The target is a bacterial SpoVT-AbrB domain-containing protein. Its binding site combines an N-terminal strand and the loops flanking it, the start of a helix, and an acidic stretch near the C-terminus.

Target sequence: MSTLTIKNTRTKVSPGGVITLPVSARKALGMKPKTGSRVTVAVKGDVVLLAPATADGGFRVSPSGQMEVRGDALKVLEGGKERHFYFELDDESHTVALHPWG

Starting minibinder, 76 residues: SREFRRRLEELTTVLSEDWGMPEADARRIARAALEYSIANGATFRVTFVSPEAIIRVALRNEGGKFILEVSRTVLQ

Computed backbone of the complex, before any changes:
Amino acid sequence: MSTLTIKNTRTKVSPGGVITLPVSARKALGMKPKTGSRVTVAVKGDVVLLAPATADGGFRVSPSGQMEVRGDALKVLEGGKERHFYFELDDESHTVALHPWG
Amino acid sequence: SREFRRRLEELTTVLSEDWGMPEADARRIARAALEYSIANGATFRVTFVSPEAIIRVALRNEGGKFILEVSRTVLQ
């Protein structure tokens, strides 16, 4: 079992708690291109874990990949250096982990 | 293999869709990176230069986990 971790210096959670999922992350979650969807959000240890949600559940992801992160999940991401985080994609389990940087 | 093709497609998507590299170049670089990382267990590094941008790519394999570092510098 292997995942892909994508690190760059541009990925931050906004002061308003908004993140943008890149195309690669949306694809790992099983989303079709330029289509909104819904994800579950869970805090697992020191990371935020995203997984596909049913049509009536989860939190909205816009067609452009924007989603709100709130509560304990937001606190995890805000703990990263200068609000930075990075993605870990698991295409087999259809999950994306968000790791605070640093 | 099935796992290799899946990873190749994933990396190609990152380089092309997320970072703006032309799809053919993204696929060529992703394949080279995967083949090198698997064969040598060492970090693959490349700098892709175009009139629009410089994209720096590093792929390493740490105990079965692939870590991709990418940056883009826009040229004028």
């Amino acid at each position: 079992m292997s995942t892909l971790t994508i690190k760059n210096t541009r990925t931050k959670v906004s002061p308003g708690g908004v993140i943008t999922l890149p195309v690669s992350a949306r694809k790992a979650l099983g989303m079709k291109p330029k289509t909104g969807s819904r994800v579950t959000v869970a805090v697992k240890g020191d990371v935020v874990l995203l997984a596909p949600a049913t049509a009536d559940g989860g939190f909205r992801v816009s067609p452009s990949g924007q989603m709100e992160v709130r509560g304990d999940a937001l606190k995890v991401l805000e703990g990263g250096k200068e609000r930075h985080f990075y993605f870990e994609l698991d295409d087999e389990s259809h999950t994306v982990a968000l790791h605070p940087w640093g | 293999s099935r796992e290799f093709r899946r990873r190749l497609e994933e990396l190609t998507t990152v380089l092309s869709e997320d970072w703006g590299m032309p799809e053919a170049d993204a696929r060529r670089i992703a394949r080279a990176a995967l083949e090198y990382s698997i064969a040598n267990g060492a970090t693959f590094r490349v700098t892709f230069v175009s009139p629009e941008a410089i994209i720096r790519v590093a792929l390493r394999n740490e105990g079965g986990k692939f870590i991709l570092e990418v940056s883009r510098t826009v040229l004028q």

All complexes here are computer models, and every binding outcome is a prediction drawn from them rather than a measurement.

Initially, the binder's third strand pairs with the target backbone at Thr3, Thr5 and Lys7, while its first helix lies across target Leu4, Ile6 and Pro22 to Ser24. Each round is compared with the reference, the best design so far. Residues belong to the binder unless assigned to the target.

## Round 1

With Arg7 to Ser, Lys65 to Asp and Arg72 to Trp, binding is expected to fall sharply. In the reference, Arg7 hydrogen-bonds to target Ser2, while the two strand residues only graze the target. The variant cannot be placed reliably, and no single mutation can be blamed. The start remains the reference.

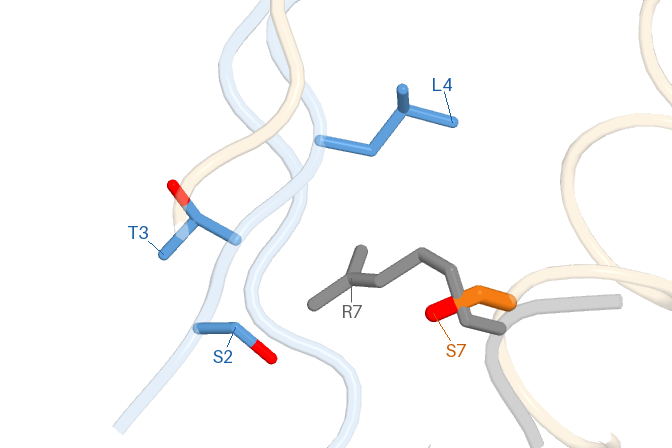
Arg7 to Ser near target Ser2, Thr3 and Leu4, with the old side chain gray, the new one orange and target residues blue. In every panel, a dashed line is a polar contact in that particular model; the text goes by what most predictions agree on, which may be fewer bonds.

## Round 2

The prediction is that Glu10 to Leu strengthens binding. This first-helix position keeps its contact with target Leu4 and adds target Leu89, although Arg7 and Leu11 lose some contacts. A hydrocarbon side chain probably suits these leucines better than a carboxylate does. Leu10 is carried forward.

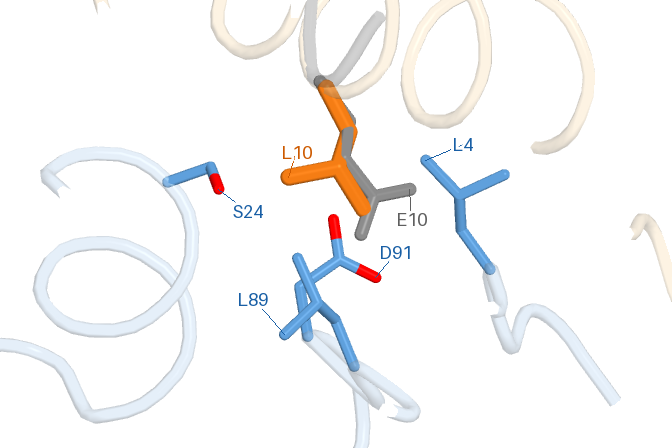
Glu10 to Leu among target Leu4, Ser24, Leu89 and Asp91.

## Round 3

As a result of Glu3 to Tyr and Phe66 to Trp, predicted affinity rises. Tyr3 rests against target Met1. Trp66 keeps the strand's backbone bond to target Thr5, and its larger ring reaches target Leu4. Nearby, Lys65 gains a salt bridge to target Glu88. Either mutation could be responsible, and both enter the reference.

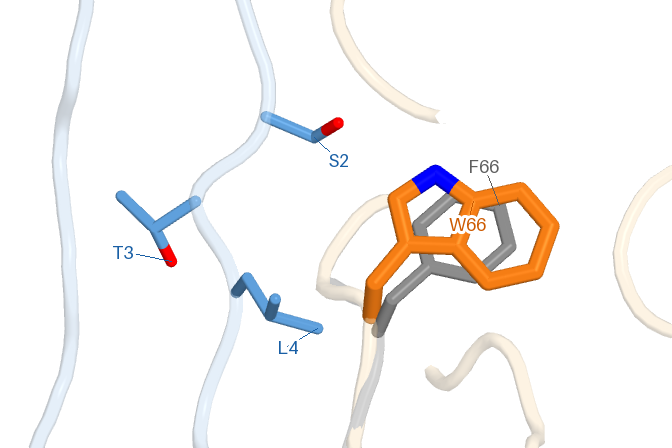
Phe66 to Trp beside target Ser2, Thr3 and Leu4.

## Round 4

Computed affinity after Arg6 to Met, Asp18 to Thr and Val70 to Trp is greatly reduced. In the reference, Arg6 forms a salt bridge with target Glu92, Asp18 hydrogen-bonds to target Val23 and Ser24, and Val70 pairs with the backbone of target Lys7. With all three altered, no dependable complex emerges, and the mutations are dropped.

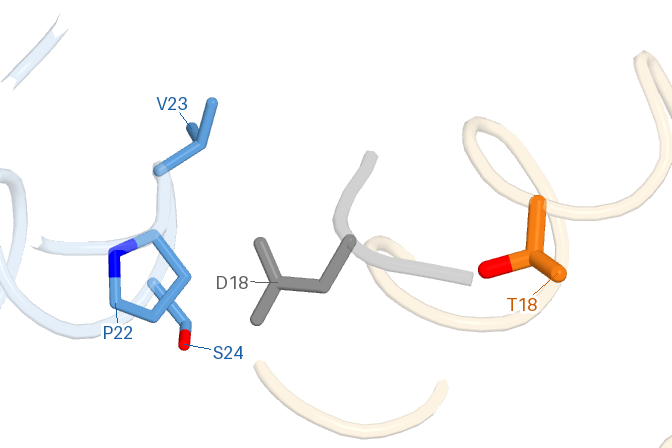
Asp18 to Thr, overlaid on the reference pose, with target Pro22, Val23 and Ser24.

## Round 5

Binding after Leu11 to Phe, Glu17 to Ala and Lys65 to Ile is predicted to be much weaker. Phe11 and Ala17 still touch target Leu4 and Val23, respectively, but Ile65 cannot keep the salt bridge to target Glu88. That loss, or the bulk of Phe11, may outweigh the packing gained elsewhere. The reference stands.

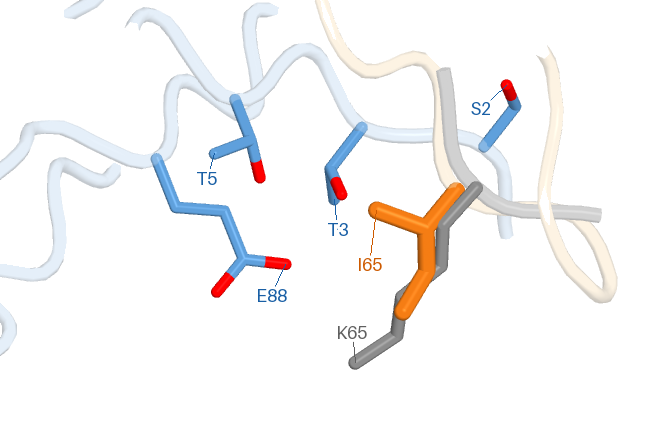
Lys65 to Ile near target Ser2, Thr3, Thr5 and Glu88.

## Round 6

Modelled with the target, the variant carrying Arg6 to Leu, Leu11 to Met and Asp18 to Ser appears a far weaker binder. It gives up the charges facing target Glu92 and the target helix, and alters a contact with target Leu4. Its placement is too uncertain to describe new contacts, and it is set aside.

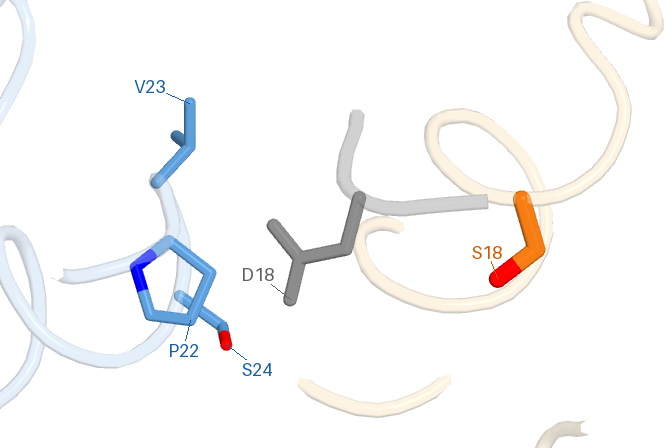
Asp18 to Ser, overlaid on the reference pose, with target Pro22, Val23 and Ser24.

## Round 7

With Val70 to Trp alone, binding is expected to drop steeply. Valine favors strands and here shares a backbone hydrogen bond with target Lys7. A bulky indole may disrupt that pairing, though there is no reliable model to confirm it. This mutation could by itself account for round 4. Val70 stays.

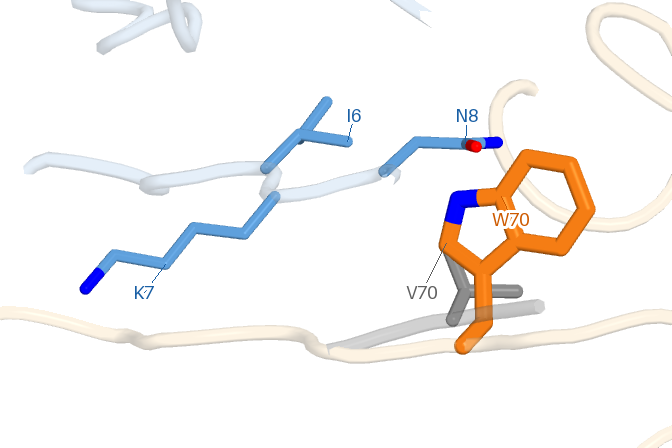
Val70 to Trp beside target Ile6, Lys7 and Asn8.

## Round 8

The models suggest that Val14 to Leu greatly weakens binding. Val14 sits on the first helix against target Ile6, and the variant finds no convincing fit. Since both side chains are hydrophobic, size or shape is the likely problem. Val14 is retained.

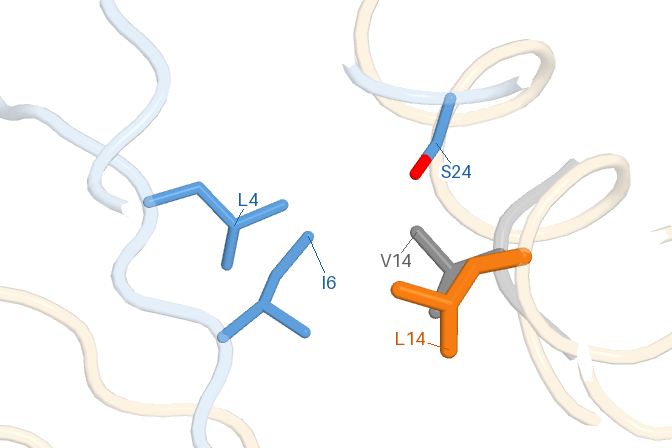
Val14 to Leu among target Leu4, Ile6 and Ser24.

## Round 9

Through Thr13 to Arg, Asp25 to Leu and Leu68 to Phe, much predicted affinity is lost. Thr13 lies against target Ser24 and Lys27, where arginine might meet charge repulsion. Leu68 pairs with the target strand, while Asp25, on the second helix, has no lasting contact. The variant's position is unresolved, so the cause stays open. Nothing is kept.

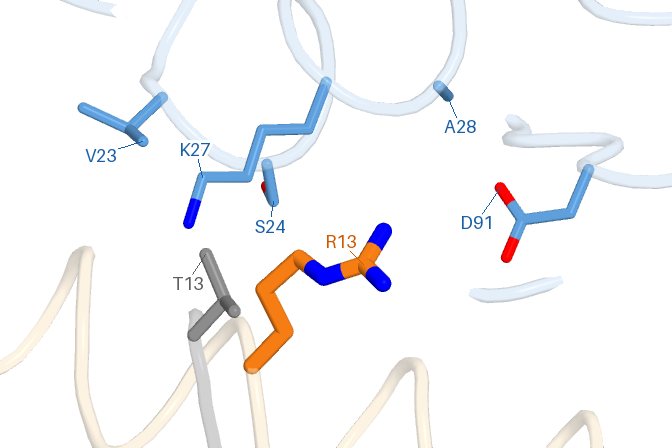
Thr13 to Arg near target Val23, Ser24, Lys27, Ala28 and Asp91.

## Round 10

Modelled affinity after Tyr3 to Ile and Leu11 to Arg is sharply reduced. The original residues touch target Met1 and Leu4, respectively, and the variant has no trustworthy arrangement. Putting a charge against target Leu4 is plausibly costly, though that effect is not isolated. The reference holds.

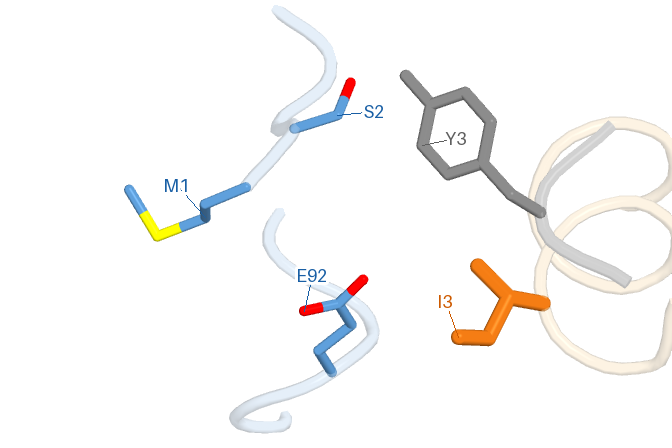
Tyr3 to Ile near target Met1, Ser2 and Glu92.

## Round 11

Binding after Tyr3 to Glu and Thr13 to Glu is computed to be far weaker. Glu3 leaves target Met1 and lies near the like-charged target Glu92. Glu13 forms a salt bridge with target Lys27 but loses contact with target Ser24. A new salt bridge thus guarantees no net gain. Neither mutation is kept.

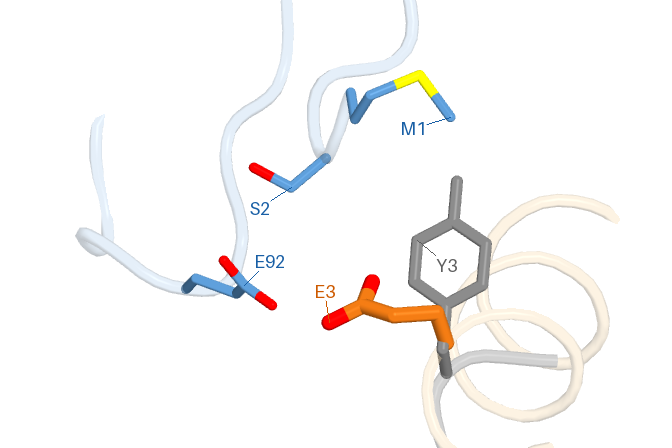
Tyr3 to Glu near target Met1, Ser2 and Glu92.

## Round 12

In the modelled complex, the Trp19 to Met variant appears a much stronger binder. Trp19, on the first helix, lies against target Asn8, which methionine only brushes. Meanwhile Val70 gains contact with target Asn8, and Thr13 with target Val23. The slimmer, flexible side chain may let the partners settle closer. Met19 joins the reference.

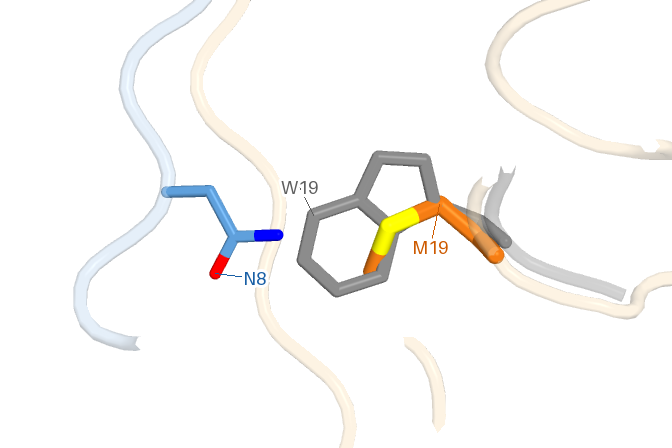
Trp19 to Met beside target Asn8.

## Round 13

With Tyr3 to Glu alone, binding is expected to stay about level. Position 3 loses its contact with target Met1 and its hydrogen bond to target Ser2, but Arg6 gains packing against target Asp91 and Glu92, perhaps compensating. This points toward Glu13 as the liability in round 11, although the reference has since changed. Tyr3 stays.

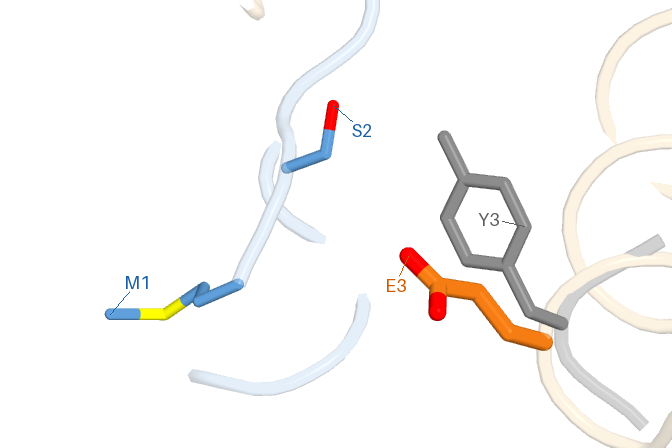
Tyr3 to Glu beside target Met1 and Ser2.

## Round 14

The prediction for Val14 to Ser, Asp18 to Leu and Gly64 to Tyr is much weaker binding. A polar group replaces the hydrophobic partner of target Ile6, a hydrocarbon replaces the carboxylate bonded to the target helix, and a loop glycine near target Ser2 becomes bulky. Any could contribute, and no clear binding mode remains. All are discarded.

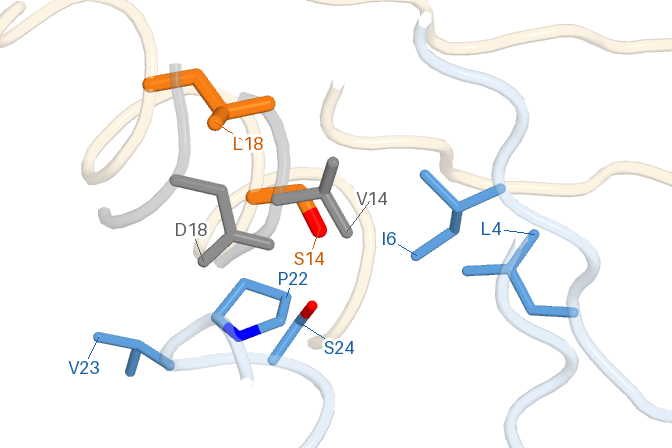
Asp18 to Leu and Val14 to Ser, overlaid on the reference pose, with target Leu4, Ile6, Pro22, Val23 and Ser24.

## Round 15

As a result of Tyr3 to Glu, Arg7 to Met and Ser37 to Val, predicted affinity increases. Position 7 trades a salt bridge with target Asp91 for packing against target Ser2 and Leu4, while Glu3 and Arg6 both hydrogen-bond to target Ser2. Position 37, on the second helix, has no stable target contact before or after. Fuller burial of target Leu4 may help, but Met7 is not tested alone. All three are carried forward.

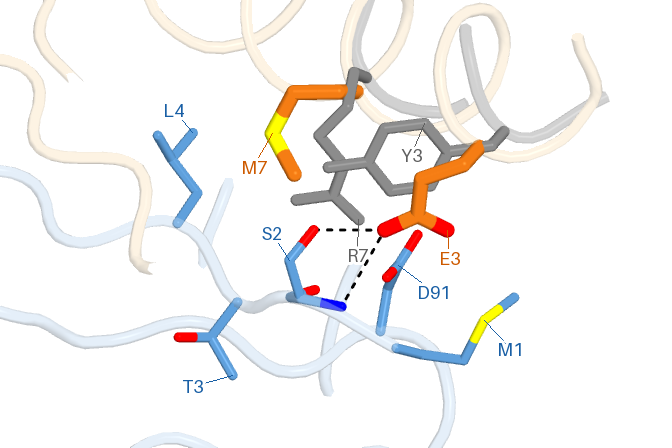
Arg7 to Met and Tyr3 to Glu with target Met1, Ser2, Thr3, Leu4 and Asp91.

## Round 16

Expected affinity after Asp18 to Val is greatly reduced. Asp18 hydrogen-bonds to the backbone of target Val23 and Ser24 and to that serine's hydroxyl, apparently capping the exposed amides at the start of the helix. Valine's side chain cannot accept such bonds, which may explain why no reliable complex is found. Asp18 stays.

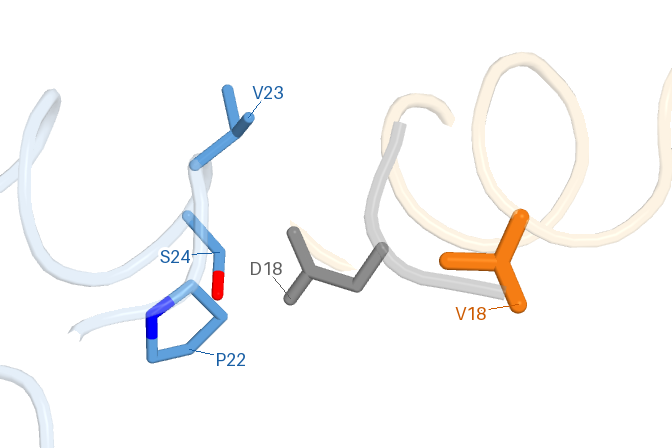
Asp18 to Val, overlaid on the reference pose, with target Pro22, Val23 and Ser24.

## What the target wants

The best design is that of round 15, predicted to bind far better than the start. It carries Arg7 to Met, Glu10 to Leu, Trp19 to Met, Ser37 to Val and Phe66 to Trp.

Final sequence: SREFRRMLELLTTVLSEDMGMPEADARRIARAALEYVIANGATFRVTFVSPEAIIRVALRNEGGKWILEVSRTVLQ

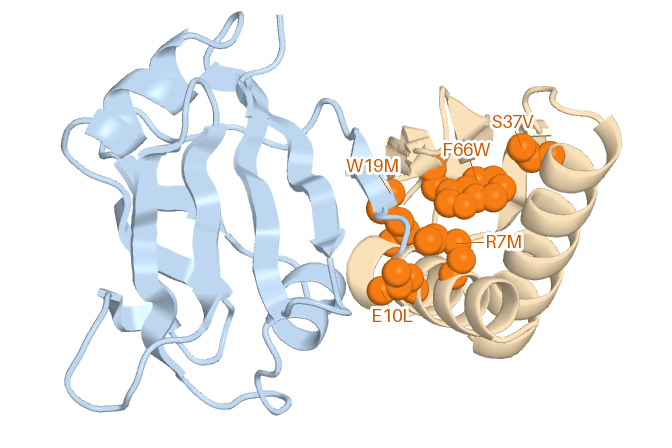
The final complex, with the target pale blue, the binder pale orange and side chains that differ from the start as orange spheres.

The predictions favor a binder strand that pairs with target Thr5 and Lys7 through positions 66, 68 and 70, and nonpolar side chains at 7, 10, 11 and 66 around target Leu4. Along the helix, they favor a compact valine at 14 against target Ile6, aspartate at 18 to cap the target helix, and methionine over tryptophan at 19. Arg6, facing target Asp91 and Glu92, and a small, neutral Thr13 also look worth keeping, though that evidence comes from combined mutations. Position 3 accepts either tyrosine or glutamate.

The models argue most clearly against extra bulk at 14 or 70 and against replacing Asp18, and more tentatively against a charge at 11 or 13.